Side-chain replacements in a minibinder against an ANR family regulator

The target is an ANR family transcriptional regulator from Enterobacteriaceae, or possibly one domain of it. The binder is a 92-residue minibinder.

Target sequence: MPPKKSSNKTRHLAHLASNAERKKKYDIAAQLWEKVLQHALSNENIEWAFRRKNFCLKQISSYKKNQYI

Starting design: PSIYQIMMENSIAAIRERGKSITRLSDAFNLVDESFTILENIHAQARAAGSSKKLLRKLQKRFERFGDEFFKVLEEVSRGEAAALAAAAKHH

Predicted structure:
Amino acid sequence: MPPKKSSNKTRHLAHLASNAERKKKYDIAAQLWEKVLQHALSNENIEWAFRRKNFCLKQISSYKKNQYI
Amino acid sequence: PSIYQIMMENSIAAIRERGKSITRLSDAFNLVDESFTILENIHAQARAAGSSKKLLRKLQKRFERFGDEFFKVLEEVSRGEAAALAAAAKHH
């Protein structure tokens, strides 16, 4: 769910990051969540973007692990 | 179309031209960041000018569609980088 209070830019970046996440493009999504994090103005939005970024990074890590195992 | 819709389309066209020469993902992410600032400023100007809710929603939807279009650029640049790295590894 997008943050309740965010700039228009932050909302659109988050929408794009979510779209990348749904398409399982986790490398792209993680970098877009980082951009969201850079522009987040509230602690709630910061925590949310941080959690989504970390989820995406974990998916990238799991992909690499599965490829070797 | 309102002046703000014209401004938004002109900015998007200029951004598309800048995007044509991008080959690195880092440059593409910086361009999307800058582009969203530009489009946000146009929407803010329309809001400050007292534009109708209908117009503001049209601008917001166009902004969202631009984001979806730019995602395709990110995917294309990502594939081009991967292809270039694979080609370099194969030949060198």
């Amino acid at each position: 769910m997008p943050p309740k209070k965010s700039s228009n830019k932050t909302r659109h970046l988050a929408h794009l990051a979510s779209n990348a996440e749904r398409k399982k493009k986790y490398d792209i999504a993680a970098q877009l969540w980082e951009k969201v994090l850079q522009h987040a103005l509230s602690n709630e939005n910061i925590e949310w973007a941080f959690r989504r970024k970390n989820f995406c990074l974990k998916q990238i890590s799991s992909y690499k692990k599965n490829q070797y195992i | 179309p309102s002046i703000y819709q014209i401004m938004m389309e002109n900015s998007i066209a200029a951004i598309r031209e800048r995007g044509k020469s991008i080959t690195r993902l880092s440059d593409a992410f910086n361009l999307v960041d800058e582009s969203f600032t530009i489009l946000e400023n146009i929407h803010a100007q329309a809001r400050a000018a007292g534009s109708s809710k209908k117009l503001l929603r049209k601008l917001q939807k166009r902004f969202e569609r631009f984001g979806d279009e730019f995602f395709k650029v990110l995917e294309e640049v990502s594939r081009g980088e991967a292809a270039a790295l694979a080609a370099a590894a194969k030949h060198h």

The site on the target is almost entirely helical. Leu13, Leu16, Ala20, Ile28 and Leu32 provide hydrophobic surface, among polar residues such as Asn8, His12, Gln31 and His39 and the positively charged Lys9, Lys23, Lys25 and Lys35. The binder meets this site with its second and third helices.

Every structure and binding outcome here comes from computation rather than experiment. Each step makes a replacement in the working design, the best-ranked binder so far, and is compared with it.

Step 1. Phe36→Trp, in the binder's second helix, is predicted to weaken binding. Phenylalanine rests against target Lys9, His12, Leu13 and Leu16, and the larger indole ring may not fit among them. The variant has no reliable modelled pose to confirm this, and the starting design is retained.

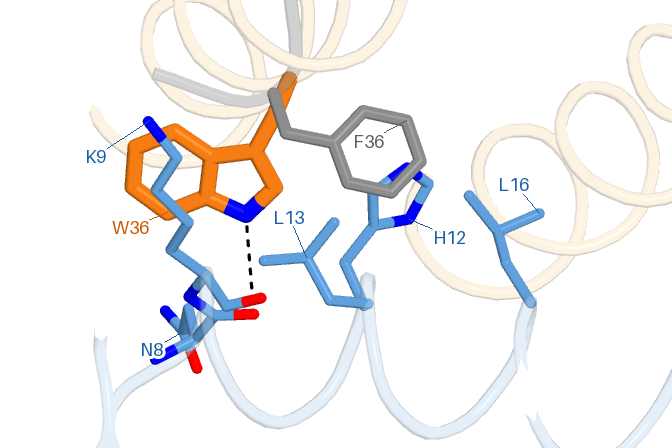
Phe36→Trp, with the old side chain in gray, the new one in orange, and target residues including Lys9, His12, Leu13 and Leu16 in blue. Dashes in these pictures mark polar contacts in a single prediction; some don't hold up in repeat predictions, and the text doesn't count them.

Step 2. Glu75→Leu, in the third helix, leaves predicted affinity about the same. Glutamate only grazes target Lys23, Lys25 and Ile28, whereas leucine settles against Lys25. Contact with this loop lysine apparently adds little, and Glu75 stays.

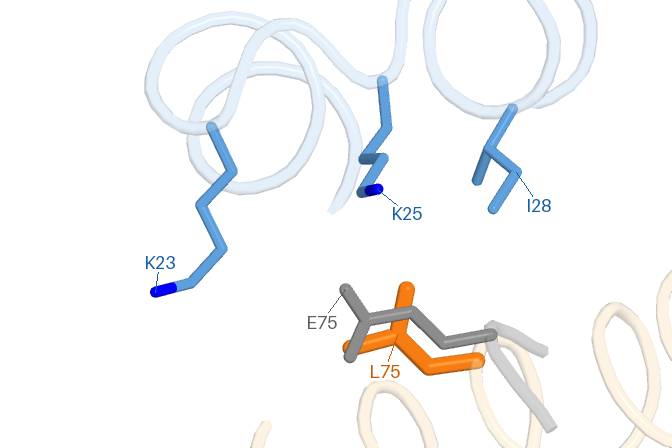
Glu75→Leu beside target Lys23, Lys25 and Ile28.

Step 3. Phe71→Asn ranks worse and is set aside. From the third helix, the phenyl ring spans target Leu16, Ala20, Lys23, Lys25 and Ile28. The asparagine cannot be placed with confidence, but a small polar amide is unlikely to cover that much nonpolar surface.

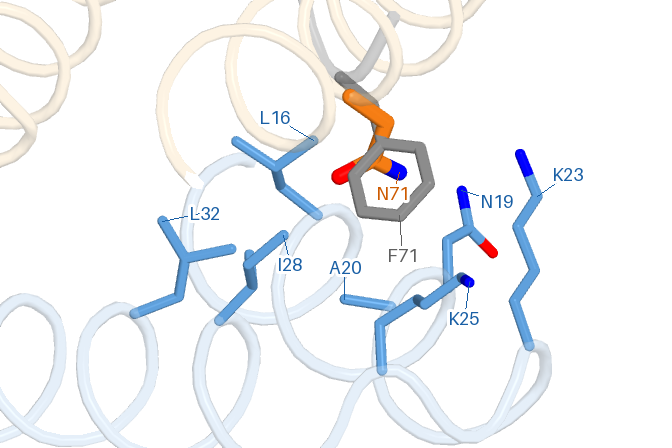
Phe71→Asn among target Leu16, Ala20, Lys23, Lys25 and Ile28.

Step 4. With Phe36→Thr, predicted affinity decreases. Threonine is short, branched and partly polar, so it probably cannot reach from target Lys9 and His12 across to Leu13 and Leu16 as the ring does. Its own contacts are uncertain, and Phe36 remains.

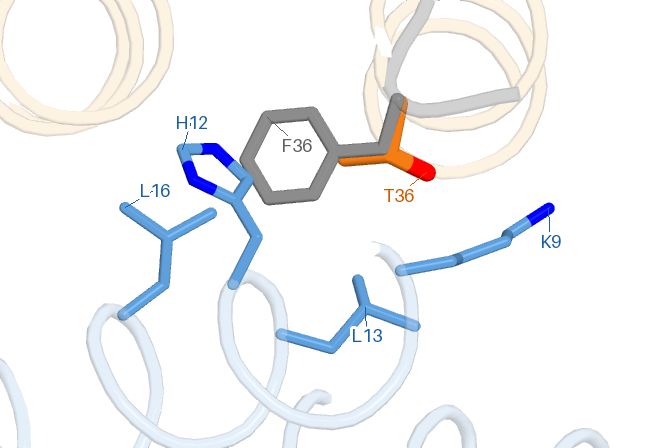
Phe36→Thr facing target Lys9, His12, Leu13 and Leu16.

Step 5. Thr37→Glu, in the second helix, ranks level with the working design and is not adopted. A hydrogen bond to target Lys9 becomes a salt bridge, while binder Phe36 loses contact with target Leu16. The changes may cancel, or the charge pair may be worth no more than the bond it replaces.

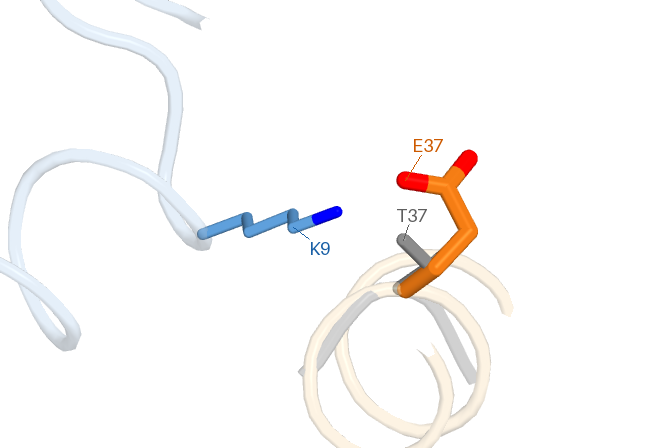
Thr37→Glu next to target Lys9.

Step 6. Leu74→Lys is disfavored by the calculation, so leucine is kept. This third-helix residue lies against target Ile28 and Leu32. No dependable geometry emerges for lysine, but bringing its charge onto hydrophobic surface would plausibly strip away water without supplying a polar partner.

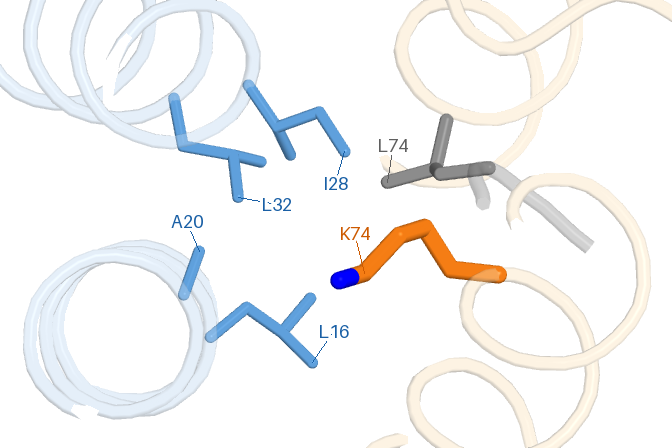
Leu74→Lys near target Leu16, Ala20, Ile28 and Leu32.

Step 7. The Phe36→His variant is predicted to bind worse and is dropped. Histidine keeps a flat ring, but a smaller and more polar one, probably a poorer match for target Leu13 and Leu16. Although its pose is unresolved, the result suggests that aromatic character alone is not enough.

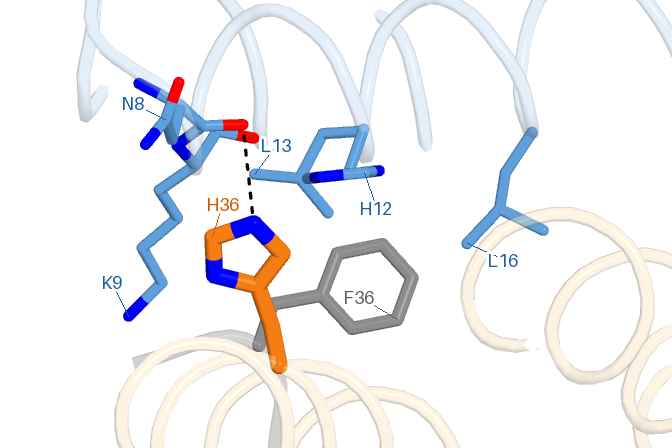
Phe36→His with target Asn8, Lys9, His12, Leu13 and Leu16.

Step 8. Glu40→Asp, in the second helix, is predicted to strengthen binding greatly. Glutamate lies along target Asn8 and Lys9 and hydrogen-bonds to the Lys9 backbone. Aspartate bonds to Asn8 instead while still touching Lys9, and binder Thr37 gains packing against that lysine. The charge is unchanged, so the benefit probably comes from a shorter, less flexible side chain that positions its carboxylate better. Asp40 enters the working design.

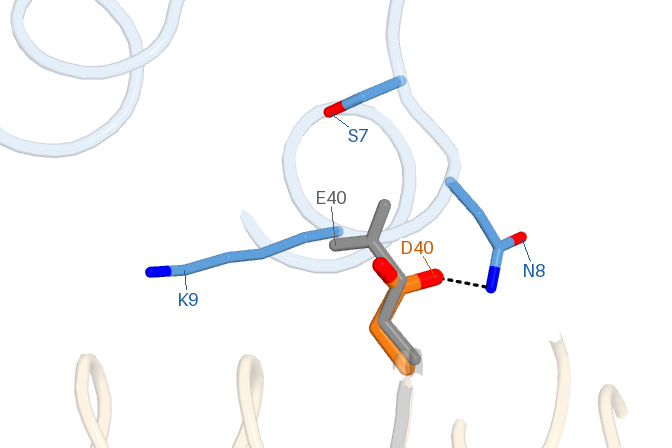
Glu40→Asp beside target Ser7, Asn8 and Lys9.

Step 9. Asp33→Lys ranks far worse and is not kept. This second-helix aspartate makes a salt bridge and a backbone hydrogen bond with target Lys9, bonds to His39, and sits against Lys35 and His39. The lysine variant cannot be modelled confidently, but repulsion from the target's lysines is a likely cause.

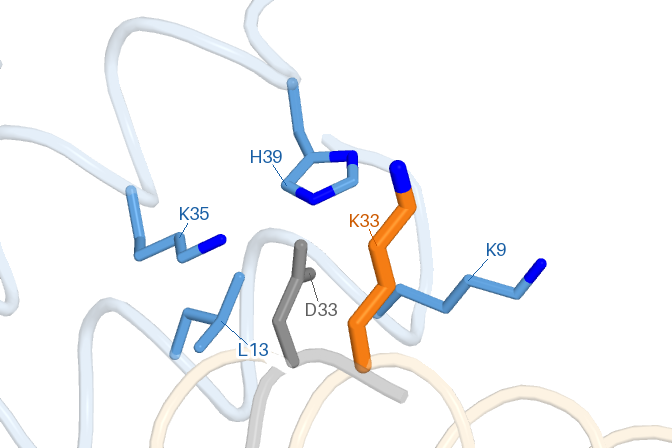
Asp33→Lys among target Lys9, Leu13, Lys35 and His39.

Step 10. After Phe63→Asn, in the third helix, predicted affinity decreases sharply. Both side chains touch target His12, and asparagine even adds a hydrogen bond to it. Elsewhere, binder Asp33 and Asp40 gain contacts, but Phe36 parts from target Leu16, Thr37 stops packing against target Lys9, and Gln60 loses its bond to target Asn8. The ring may therefore brace the wider interface, and it stays.

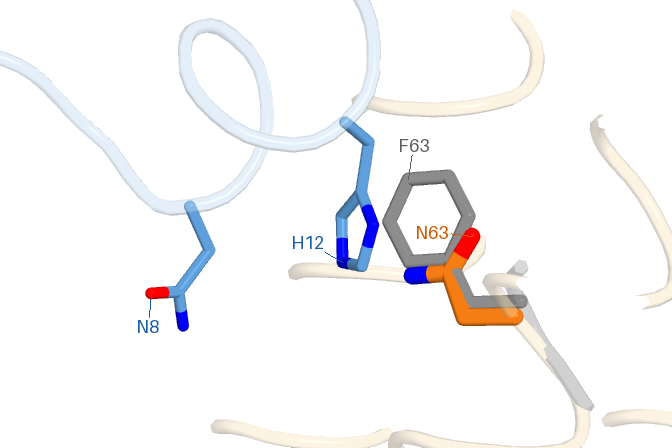
Phe63→Asn near target Asn8 and His12.

Step 11. Gln60→Ile is strongly disfavored by the calculation. From the third helix, glutamine hydrogen-bonds to target Asn8 and His12, while isoleucine merely brushes them and Arg11. Binder Glu64 also shifts from target His15 to His12. A new bond from binder His43 to target Asn8 does not appear to make up for the missing amide, and Gln60 is retained.

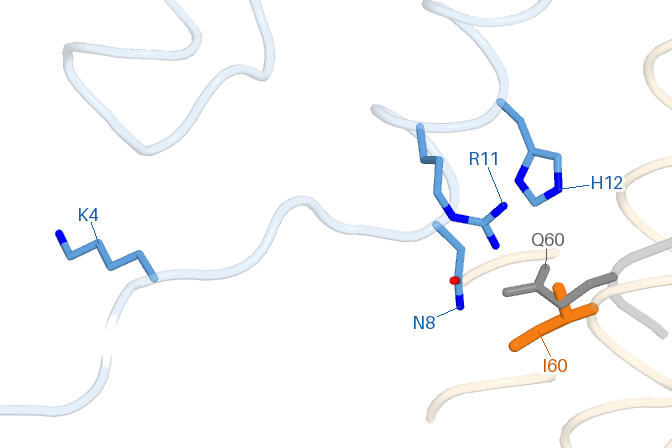
Gln60→Ile facing target Lys4, Asn8, Arg11 and His12.

Step 12. Arg79→Glu makes no real difference to predicted binding. The third-helix arginine has no lasting contact with the target, and glutamate only skims target Lys25, although binder Ser78 now meets target Ile28. The position seems too peripheral for its charge to matter, and Arg79 remains.

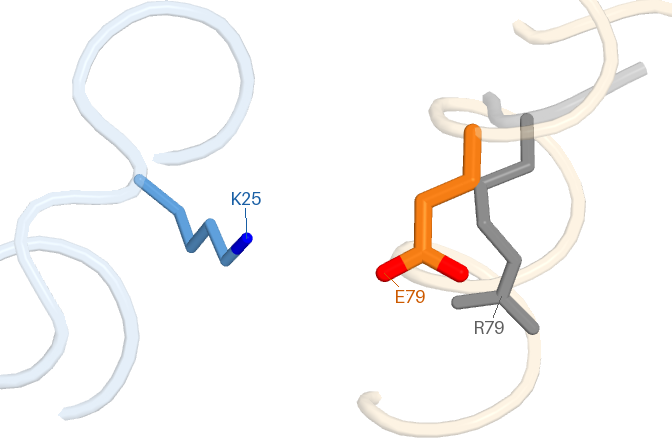
Arg79→Glu beside target Lys25.

Step 13. Asp33→Ser is predicted to weaken binding and is set aside. Serine still hydrogen-bonds to target Lys9 and His39, but gives up the Lys9 salt bridge and the packing against Lys35 and His39. Neutral hydrogen bonds appear to be an incomplete substitute for a carboxylate here.

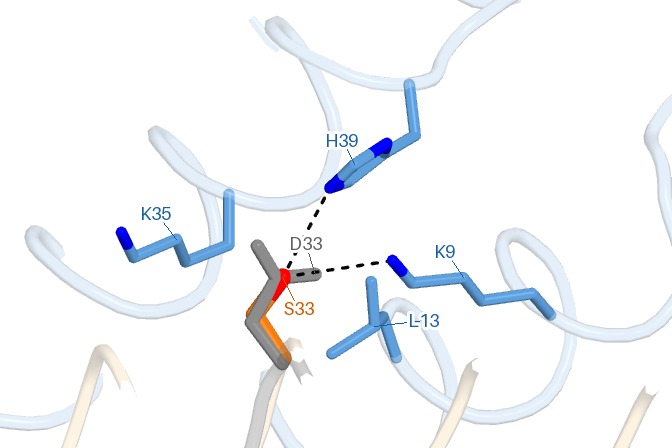
Asp33→Ser with target Lys9, Leu13, Lys35 and His39.

Step 14. With Asp68→Asn, in the third helix, the ranking is essentially unchanged. Acid and amide both hydrogen-bond to target Asn19, suggesting that this contact needs no charge. Binder Phe36 loses touch with target Leu16 at no evident cost, and the working design keeps Asp68.

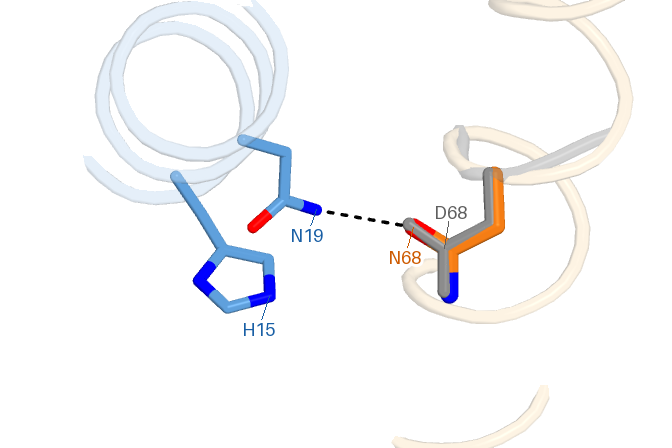
Asp68→Asn next to target His15 and Asn19.

Step 15. The Asp33→Glu variant is predicted to bind worse. Glutamate keeps the bond to target His39 and forms a salt bridge with Lys35, but no longer engages Lys9. Binder Asn30 also loses its bond to target Lys35, and binder Phe36 its contact with target Lys9. The extra length probably carries the charge to a less useful spot, so Asp33 stays.

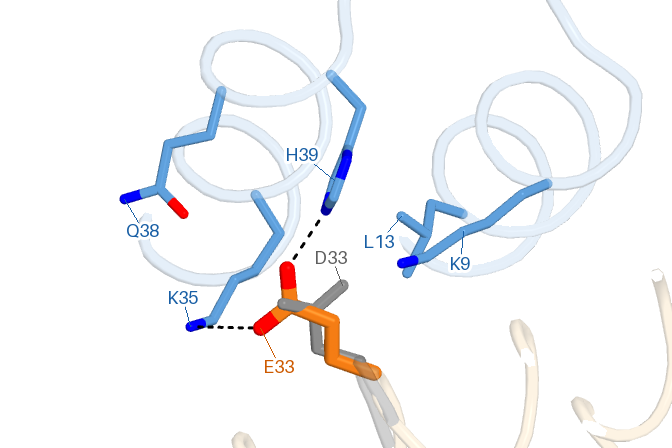
Asp33→Glu among target Lys9, Lys35, Gln38 and His39.

Step 16. With Phe29→Val, in the second helix, predicted affinity increases substantially. Phenylalanine contacts target Ile28, Gln31 and Leu32, whereas valine contacts Gln31 and Lys35. Binder Leu25, a turn away, now lies against target Asp27, Ile28 and Gln31, suggesting that the bulky ring holds this part of the helix off the target. That gain seems to outweigh reduced packing on target Lys9 and the lost bond from binder Glu64 to target His15. Val29 is carried forward.

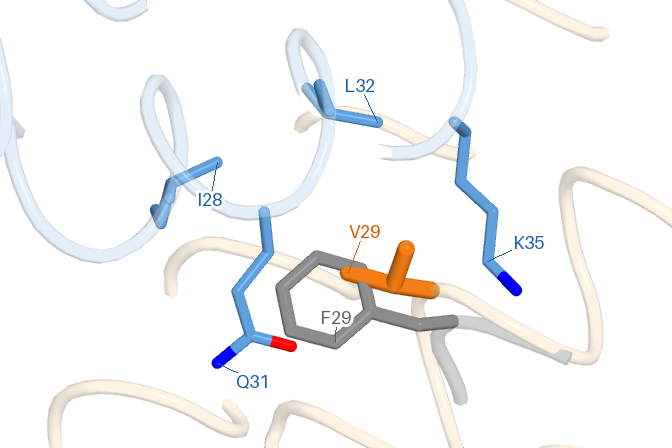
Phe29→Val facing target Ile28, Gln31, Leu32 and Lys35.

Step 17. Phe36→Met ranks about the same, and phenylalanine is retained. Methionine reaches the same target residues, Lys9, His12, Leu13 and Leu16, and binder Glu64 adds a backbone hydrogen bond with target His12. Set beside tryptophan, threonine and histidine, which were tried on the starting design, this suggests that size and hydrophobicity matter more here than a ring.

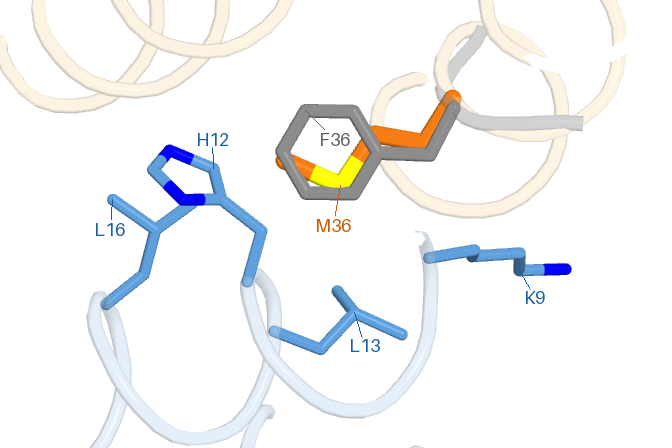
Phe36→Met with target Lys9, His12, Leu13 and Leu16.

The best design overall carries Phe29→Val + Glu40→Asp. It ranks far better than the start, and its interface is predicted with confidence.

Final design: PSIYQIMMENSIAAIRERGKSITRLSDAVNLVDESFTILDNIHAQARAAGSSKKLLRKLQKRFERFGDEFFKVLEEVSRGEAAALAAAAKHH

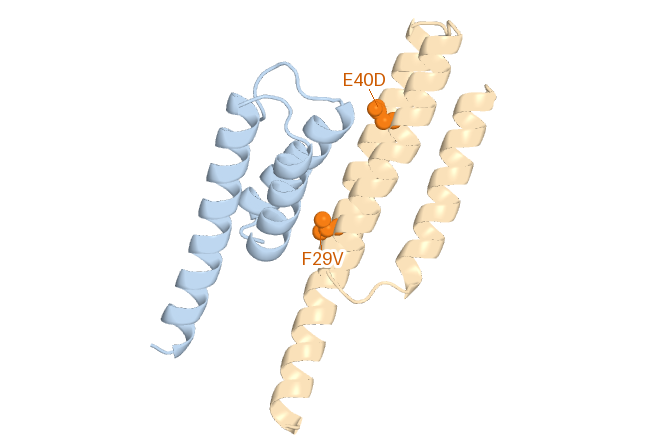
The whole final complex, with the target in pale blue, the binder in pale orange, and binder Val29 and Asp40 as orange spheres.

Against this target, the predictions favor a binder with closely fitted hydrophobic side chains. Phenylalanine or methionine at position 36 covers target Leu13 and Leu16, Phe71 covers target Leu16 and Ala20, Leu74 meets target Ile28 and Leu32, and Phe63 rests on target His12. At position 29, valine is preferred to phenylalanine, probably because it lets binder Leu25 join the interface.

Among the binder's polar residues, the predictions favor short acids at positions 33 and 40, with Asp33 facing target Lys9, Lys35 and His39, and Asp40 bonding to target Asn8. They also favor the Gln60 amide for target Asn8 and His12. The replacements tried at 37, 68, 75 and 79 make little difference. The choices to avoid are glutamate at 33 or 40, serine or lysine at 33, isoleucine at 60, oversized rings at 29 or 36, and polar or charged side chains at 36, 63, 71 and 74.